Researcher: The target is a thioredoxin family protein from Pseudomonadota.

Target sequence: MTSNYTPDPIDRARIDGADGPLLLDFGTDWCGWCRRARRLVDEFAAAHPSLLHVRIEDGPGRRLGRRFRVKHWPTLVLLADGGELARVVRPGAAADLEPLRAGLDRARSHSDS

Starting binder: QWTAEDDRLYDALDEIWAVAVASGNKDEFLAFLADAGYPGDPELDEAFLRRARRFMRAVLRRNRRRQ

Structure prediction before any mutation:
């Protein structure tokens, strides 16, 4: 599951009331850090098929990046049940994505209760 | 972490961006950002904003001279 960074790729109402786990991936296609992380993040998302992975274009004038206080690209924000469970900045290896995996496990445990 | 200074810095960047858009120079400003390493490490700061403002002033002067 691969995608390019796109402006406004997901409805704000869906972000606010996310039913399942949502991974917001803020960046831009011309960013070297984003390109270097692409395979790593794509592989993570493929291993978690219930996770909706959305690449969101960020930069000057982009309101979603401001809402989530993004300073660096890529910034990955894991949302579930209307809340932020984890965030990762500029992952370089699979171990750097561990906070996202742990967040997904917590969301699954809490939802099942 | 995000502070009140970050709000001010990003608001200032958005103002420069608004000028780039209104003057028809958004692509050139995006190229400036890419060349300057935005978003860099360290984060957005006053020195970066001074560079960005200087860049946009130069672009606007150049475009006026070209008629």
């Amino acid at each position: 599951m691969t995608s390019n960074y796109t402006p406004d790729p997901i409805d704000r109402a869906r972000i606010d009331g996310a039913d399942g786990p949502l991974l917001l991936d803020f960046g831009t296609d011309w960013c070297g850090w984003c390109r270097r992380a692409r395979r790593l993040v794509d592989e993570f998302a493929a291993a978690h098929p219930s996770l909706l992975h959305v690449r969101i274009e960020d930069g000057p004038g982009r309101r979603l990046g401001r809402r989530f206080r993004v300073k660096h690209w890529p910034t990955l924000v894991l949302l579930a049940d209307g809340g932020e469970l984890a965030r990762v900045v500029r992952p370089g290896a699979a171990a750097d994505l561990e906070p996202l995996r742990a967040g997904l496990d917590r969301a699954r445990s809490h939802s099942d209760s | 972490q995000w502070t009140a200074e970050d709000d001010r810095l990003y608001d200032a960047l958005d103002e420069i961006w608004a000028v780039a858009v209104a003057s028809g120079n958004k692509d050139e400003f995006l190229a400036f950002l890419a060349d300057a390493g935005y978003p860099g490490d360290p984060e957005l700061d006053e020195a970066f904003l001074r560079r960005a403002r200087r860049f946009m002033r130069a672009v606007l002067r150049r475009n006026r001279r070209r008629q």

Modeller: All structures and binding outcomes here are computed, not measured.

Researcher: Tell me if D11P in the binder is predicted to compromise binding.

Modeller: Yes, severely, so the starting design stays. Asp11, in the binder's first helix, forms a salt bridge with the target's Arg66. Proline removes that charge and can strain a helix, but the variant has no reliable placement on the target, so the cause is uncertain.

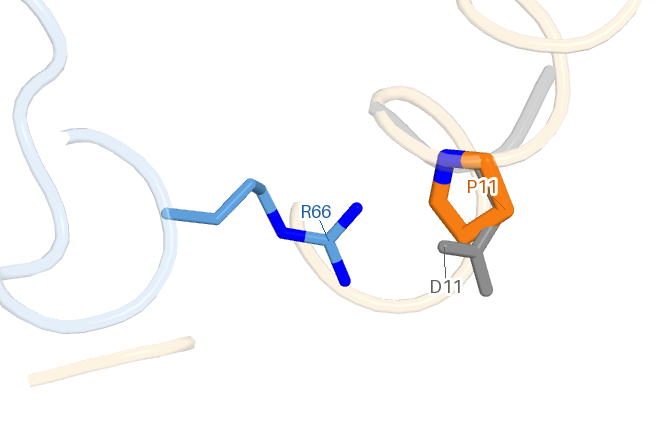
D11P overlaid on the earlier pose by target Arg66, with the old side chain gray, the new one orange and target residues blue. In every panel, a dashed line is a polar contact in that particular model; some don't hold up in repeat predictions, and the text doesn't count them.

Researcher: If we swap in D6S+A34Y, does the binder hold on any differently?

Modeller: Not really; the prediction is much as before, and neither is kept. Binder Ser6 trades aspartate's salt bridge with target Lys71 for a hydrogen bond. In the second helix, Tyr34 lies against target Trp30, as alanine does, and also reaches Trp73. A loss and a gain may be cancelling.

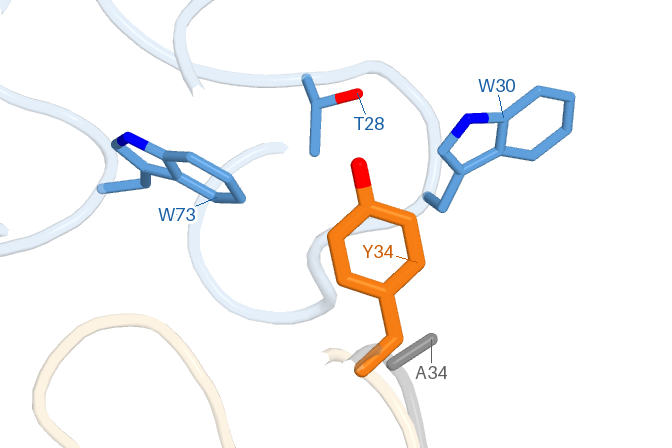
A34Y with target Thr28, Trp30 and Trp73.

Researcher: True or false: L33A would cost the binder some binding.

Modeller: False; predicted binding is retained, though without a gain we keep leucine. Binder Leu33 rests on the target's Pro60, which alanine hardly reaches. The binder's Trp17 adds contact with target Gly61 and its Tyr10 with Lys71, perhaps offsetting the loss.

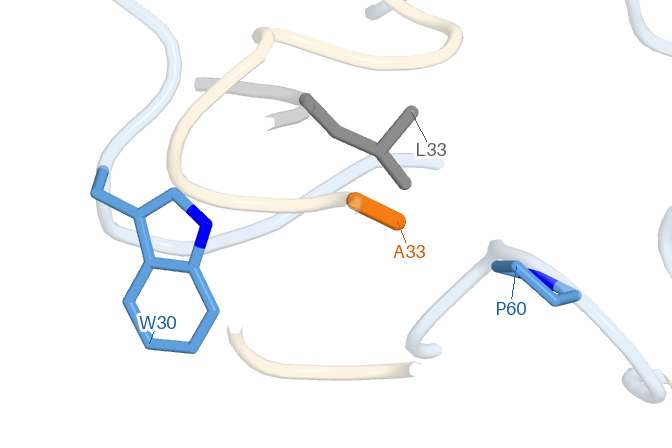
L33A beside target Trp30 and Pro60.

Researcher: Rate A34R+G40E as a modification to the binder.

Modeller: Beneficial, by prediction, and it becomes the best design so far. Binder Arg34 still leans on target Trp30. In the loop after the second helix, Gly40 offers only a backbone hydrogen bond to target His72, whereas Glu40 lies against Trp33 and forms a salt bridge with Arg90. Filling that site plausibly helps, but this trial can't divide the credit.

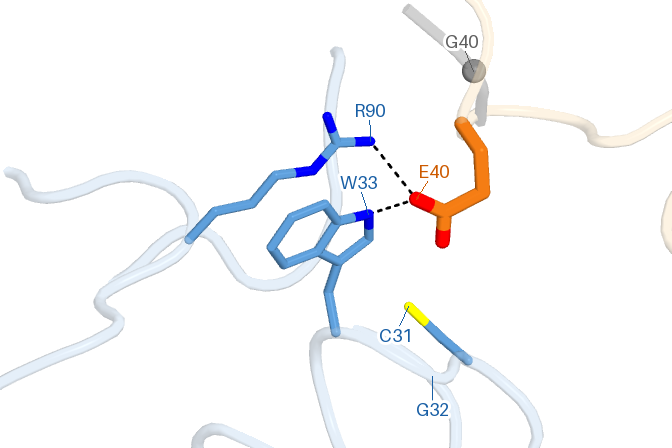
G40E among target Cys31, Gly32, Trp33 and Arg90.

Researcher: Will the target be bound less tightly after D11P+L13V+R34K?

Modeller: No, about equally tightly in the model, and the trio isn't kept. Binder Pro11 gives up the salt bridge to target Arg66, Val13 scarcely reaches the Pro60 that leucine covers, and Lys34 stays on Trp30. Binder Glu43 regains a salt bridge with target Lys71. So Pro11 is tolerated in this setting, and the contacts don't explain the difference from its earlier result.

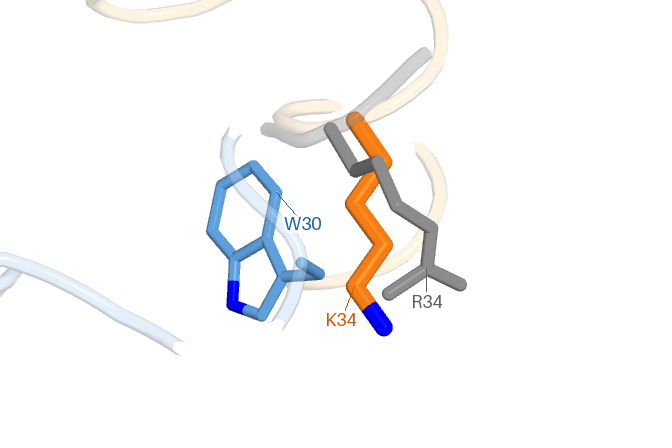
R34K against target Trp30.

Researcher: Tell me if P39A compromises binding.

Modeller: It doesn't; predicted binding strengthens, making this the best design so far. The binder's loop residue Pro39 sits on target Lys71 and Trp73. Alanine keeps Trp73, reaches Trp30 and Cys31, and hydrogen-bonds through its backbone to Arg90. Next door, binder Glu40 exchanges its salt bridge for hydrogen bonds to target Gly32 and Arg90. I infer that removing proline's ring lets the loop settle better.

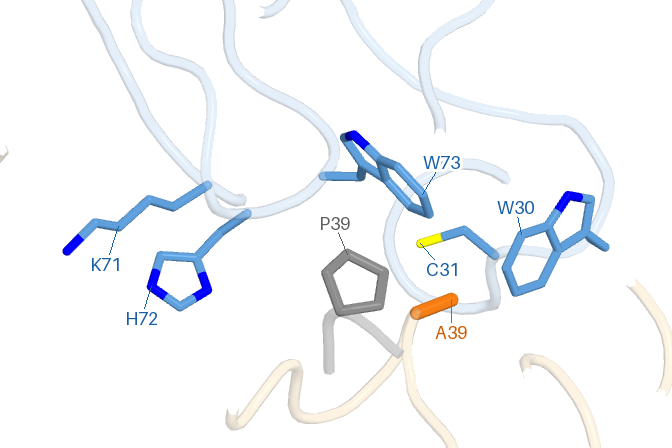
P39A with target Trp30, Cys31, Lys71, His72 and Trp73.

Researcher: With L33K+R34L swapped in, does the hold on the target change?

Modeller: Yes, the modelled hold is far weaker, so both are dropped. Binder Lys33 and Leu34 still touch target Pro60 and Trp30, respectively, but the binder's Leu13 leaves Pro60, its Asp14 leaves Gly61 and its Tyr38 leaves Trp73. A charge beside nonpolar Pro60 may be costly, though either replacement could be responsible.

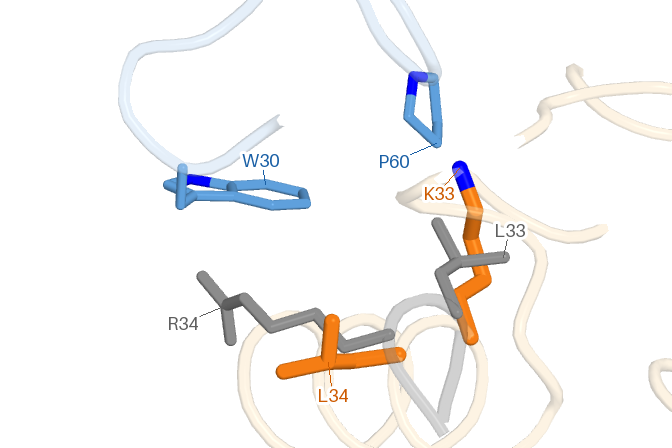
L33K+R34L next to target Trp30 and Pro60.

Researcher: True or false: D7E+N25V+P42V would cost some binding.

Modeller: False; it gains predicted binding and is now the best design so far. Binder Asp7 only grazes target Arg66, while the longer Glu7 makes a salt bridge. Position 25 has no lasting target contact either way, and Val42 gives up proline's contact with target His72. Meanwhile, binder Ala39 leaves target Trp30 and Cys31 and forms a backbone-to-backbone hydrogen bond with Trp73. No single replacement can claim the gain.

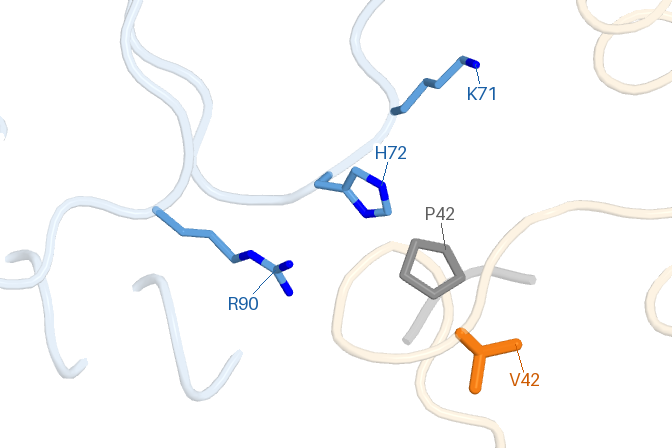
P42V near target Lys71, His72 and Arg90.

Researcher: How would you rate L13Y+D14N+R34M?

Modeller: Very harmful, most likely; the model finds no dependable pose, and we keep none of them. In the best design so far, binder Leu13 covers target Pro60, Arg34 meets Trp30, and Asp14 bonds to both Gly61's backbone and Arg66. Asparagine can't make that salt bridge and tyrosine may crowd Pro60, but without a pose these are guesses.

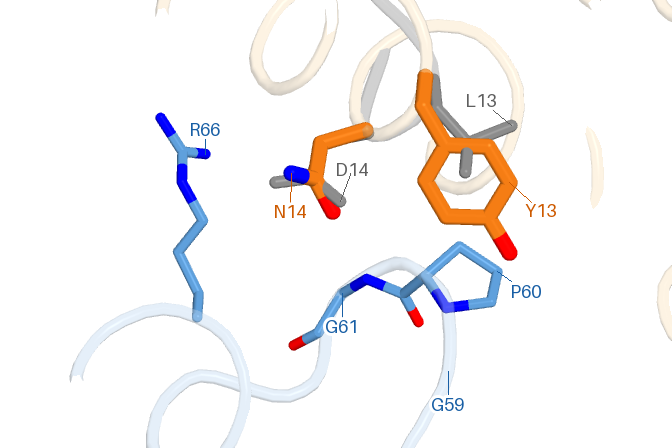
D14N and L13Y overlaid on the earlier pose, with target Gly59, Pro60, Gly61 and Arg66.

Researcher: Will the target be bound less tightly after A39P+E40H+D41E?

Modeller: Yes, less tightly by prediction, so the loop stays as it is. Binder Pro39 loses the backbone bond to target Trp73. His40 keeps glutamate's contact with target Trp33 and bonds to Trp73's backbone, but abandons Trp30, Cys31 and Gly32. Glu41 lacks aspartate's hydrogen bond to target Trp33. Any of these losses could contribute.

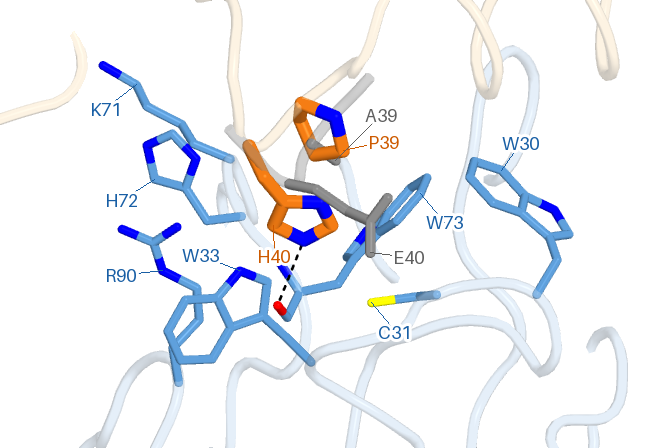
E40H and A39P amid target Trp30, Cys31, Trp33, Trp73 and Arg90.

Researcher: Tell me whether Q1D+A39P+E40D compromises binding.

Modeller: Yes, predicted binding is compromised, and they are set aside. Binder Asp1 keeps glutamine's hydrogen bond to target Lys71, which uses the backbone. Pro39 again lacks the bond to target Trp73, and the shorter Asp40 retains only Trp33 among glutamate's partners. That points to the loop, without separating its replacements.

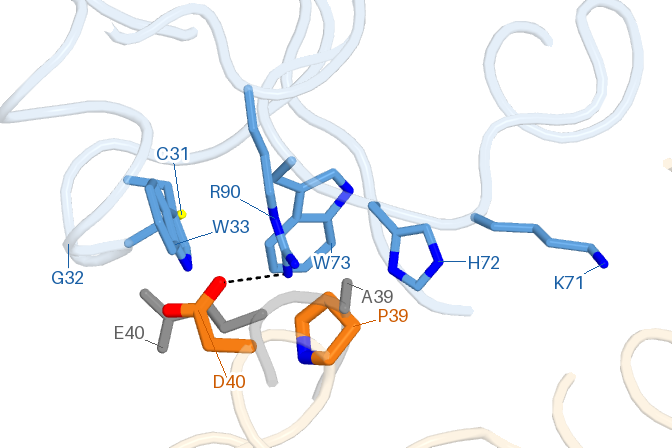
E40D and A39P with target Cys31, Gly32, Trp33, Trp73 and Arg90.

Researcher: If we swap in R34I+A39H, does the binder hold on differently?

Modeller: Yes, it loses some hold in the model, so neither goes forward. Binder Ile34 stays on target Trp30. His39 spreads over target Lys71, His72 and Trp73 but lacks alanine's backbone pairing with Trp73, and binder Glu40 no longer nestles against target Cys31 and Trp33. Bulk at 39 may displace the loop, though isoleucine could share the blame.

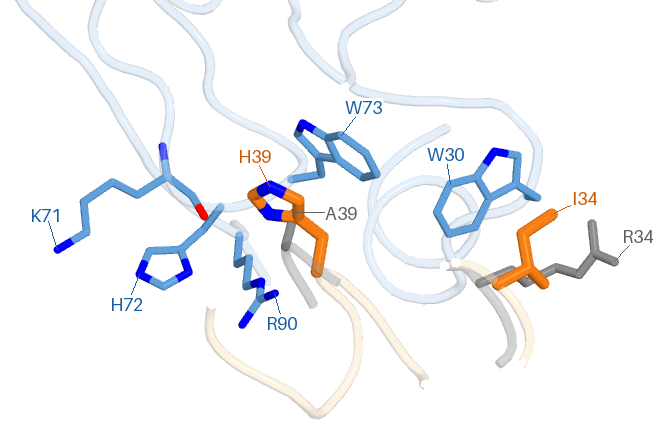
A39H and R34I with target Trp30, Lys71, His72, Trp73 and Arg90.

Researcher: True or false: L13Y+L33M+Y38T would cost binding.

Modeller: True, predicted binding falls, and we leave these behind. Binder Tyr13 and Met33 keep the leucines' contact with target Pro60, and Met33 adds Trp30. But Thr38 loses tyrosine's contact with target Trp73, the binder shifts, and its Ala39 comes off Trp73 too. The aromatic ring at 38 may help seat the loop.

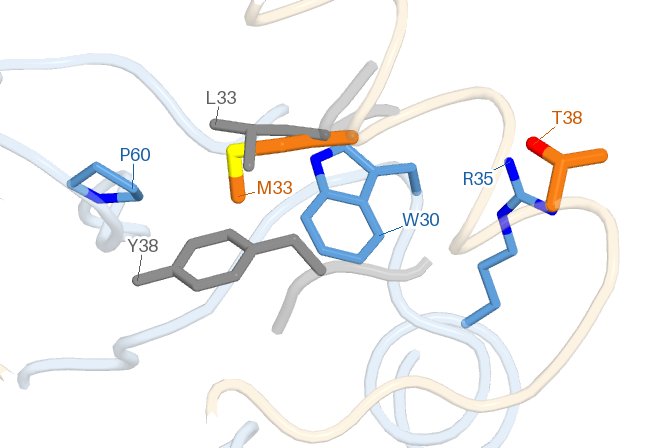
L33M and Y38T near target Trp30, Arg35 and Pro60, with the old binder overlaid on the new pose.

Researcher: Rate A39P on its own.

Modeller: Harmful, most likely, so alanine stays. Binder Pro39 still touches target Trp73 and gains a backbone bond to Arg90, but proline has no amide hydrogen to donate, which probably explains the lost backbone pairing with Trp73. The binder's Tyr38 also leaves Trp73, and its Asp41 loses the bond to target Trp33. This replacement alone could account for much of the decline in combinations containing it.

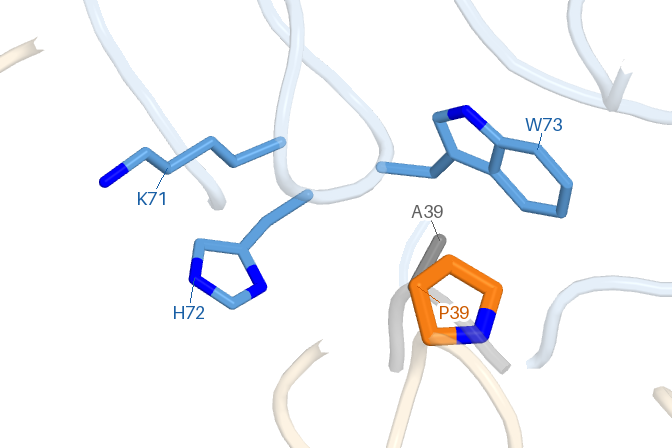
A39P beside target Lys71, His72 and Trp73.

Researcher: Will the target be bound less tightly after E40V?

Modeller: No, about as tightly by prediction, and glutamate is retained. Binder Val40 fits against target Trp30, Cys31 and Trp33 and keeps the backbone bond to Arg90, losing only the bond to Gly32. That suggests filling this largely nonpolar site matters more than carrying a charge.

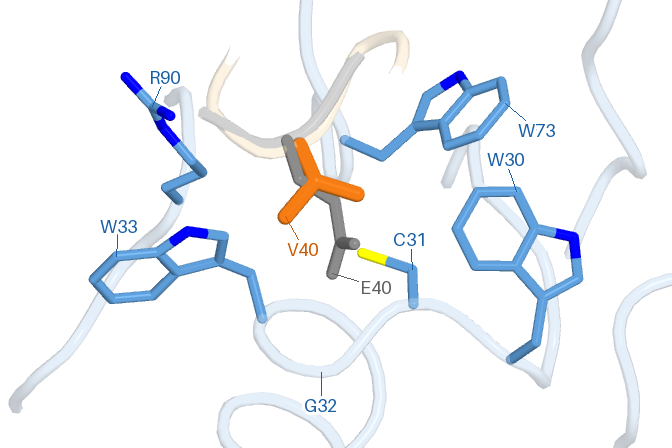
E40V among target Trp30, Cys31, Gly32, Trp33, Trp73 and Arg90.

Researcher: Tell me if A39P+E40A+D41N compromises binding.

Modeller: Yes, heavily in the model, and all are discarded. Binder Pro39 forfeits the backbone pairing with target Trp73. Ala40 keeps its backbone bond to Arg90 but no longer touches the target's Trp30, Cys31 or Trp33, and Asn41 merely brushes Trp33. The drop exceeds proline's alone, plausibly because that site is left empty, though Asn41 may contribute.

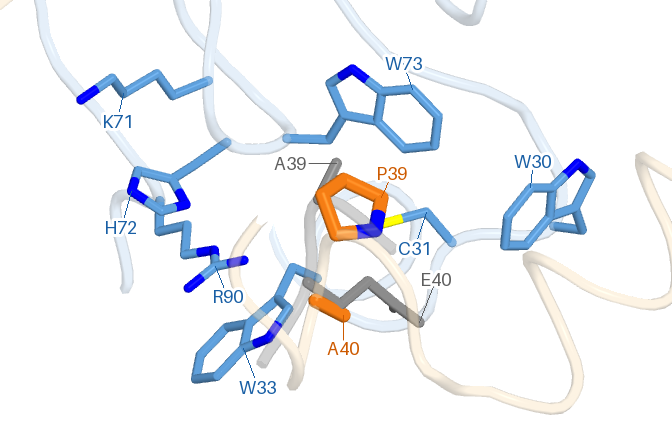
E40A and A39P with target Trp30, Cys31, Trp33, Trp73 and Arg90.

Researcher: Does swapping in L33F+R34Y+E43W change the binder's hold?

Modeller: Yes, the predicted hold is much weaker, so none is adopted. Binder Phe33 stays on target Pro60, Tyr34 extends from Trp30 to Gly59 and Asp58's backbone, and Trp43 rests on His72 in place of glutamate's hydrogen bond. Yet the binder's Tyr38 and Ala39 lose their ring contact and backbone bond, respectively, with target Trp73. The combined bulk may unseat the loop.

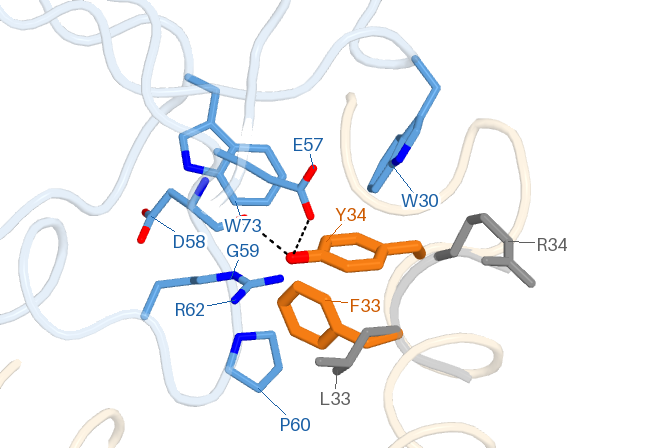
R34Y and L33F near target Trp30, Asp58, Gly59, Pro60 and Trp73, with the old binder overlaid on the new pose.

Researcher: True or false: E7Q would cost the binder some binding.

Modeller: False; computed binding is about the same, and Glu7 stays. Neutral Gln7 loses the salt bridge to target Arg66, and binder Asp11 loses its own as well. Binder Asp14 still pairs with that arginine, so the acids around it may be partly redundant.

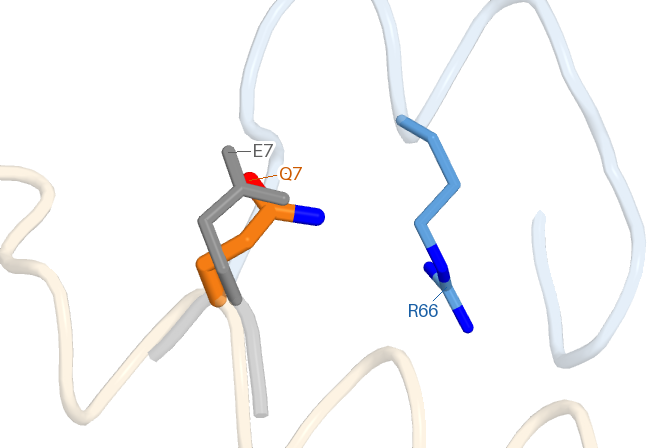
E7Q near target Arg66.

Researcher: Rate Y10K as a modification.

Modeller: Neutral, most likely, and it isn't carried forward. Binder Tyr10 lies across target Arg66 and Lys71. Lysine keeps the Arg66 contact and hydrogen-bonds to Val70's backbone, so a long flexible side chain can apparently stand in for the ring.

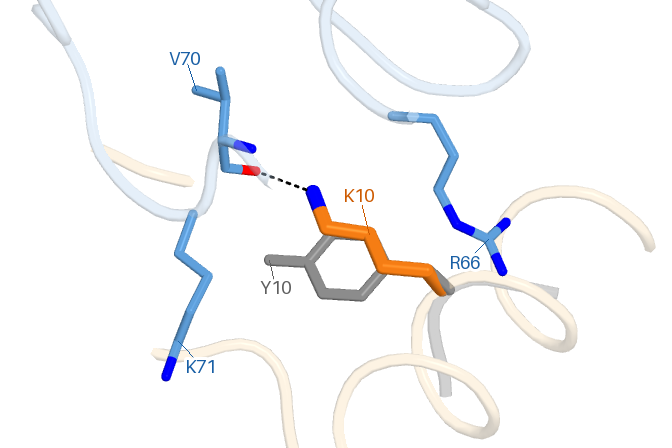
Y10K with target Arg66, Val70 and Lys71.

Researcher: Which design comes out best overall?

Modeller: The one carrying D7E+N25V+A34R+P39A+G40E+P42V. It has a confidently modelled interface and is predicted to bind far better than the start.

Final binder: QWTAEDERLYDALDEIWAVAVASGVKDEFLAFLRDAGYAEDVELDEAFLRRARRFMRAVLRRNRRRQ

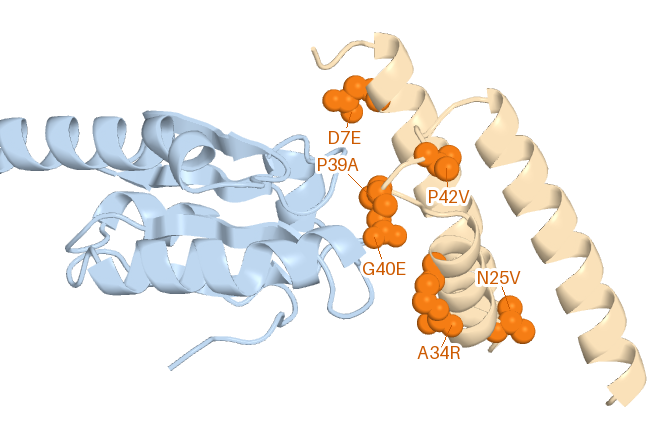
The final complex, with the target pale blue, the binder pale orange and side chains that differ from the start as orange spheres.

Researcher: What does this target want from a binder?

Modeller: The predictions favor a loop fitted closely to the target's tryptophans. The clearest preference is alanine at binder position 39, whose backbone pairs with target Trp73. Position 40 suits glutamate or valine, filling the site at target Trp30, Cys31 and Trp33. Binder Tyr38 on target Trp73 and Asp41 bonded to target Trp33 look worth keeping, although neither is changed alone.

On the helices, the favored design sets binder Leu13, Trp17 and Leu33 around target Pro60, and Arg34 on Trp30, with smaller side chains tolerated at 13 and 33. Acidic binder residues face the target's positive charges, Asp6 at Lys71 and Glu7, Asp11 and Asp14 at Arg66, though the salt bridges from 6, 7 and 11 each appear dispensable in some setting. Binder Trp2 and Tyr10 lie along those same basic side chains.

Above all, the predictions argue against proline at 39. Proline at 11 is risky, depending on context. More tentatively, because the evidence comes from combinations, they disfavor histidine at 39, alanine, aspartate or histidine at 40, neutralizing Asp14, and added bulk or charge against the target's Pro60.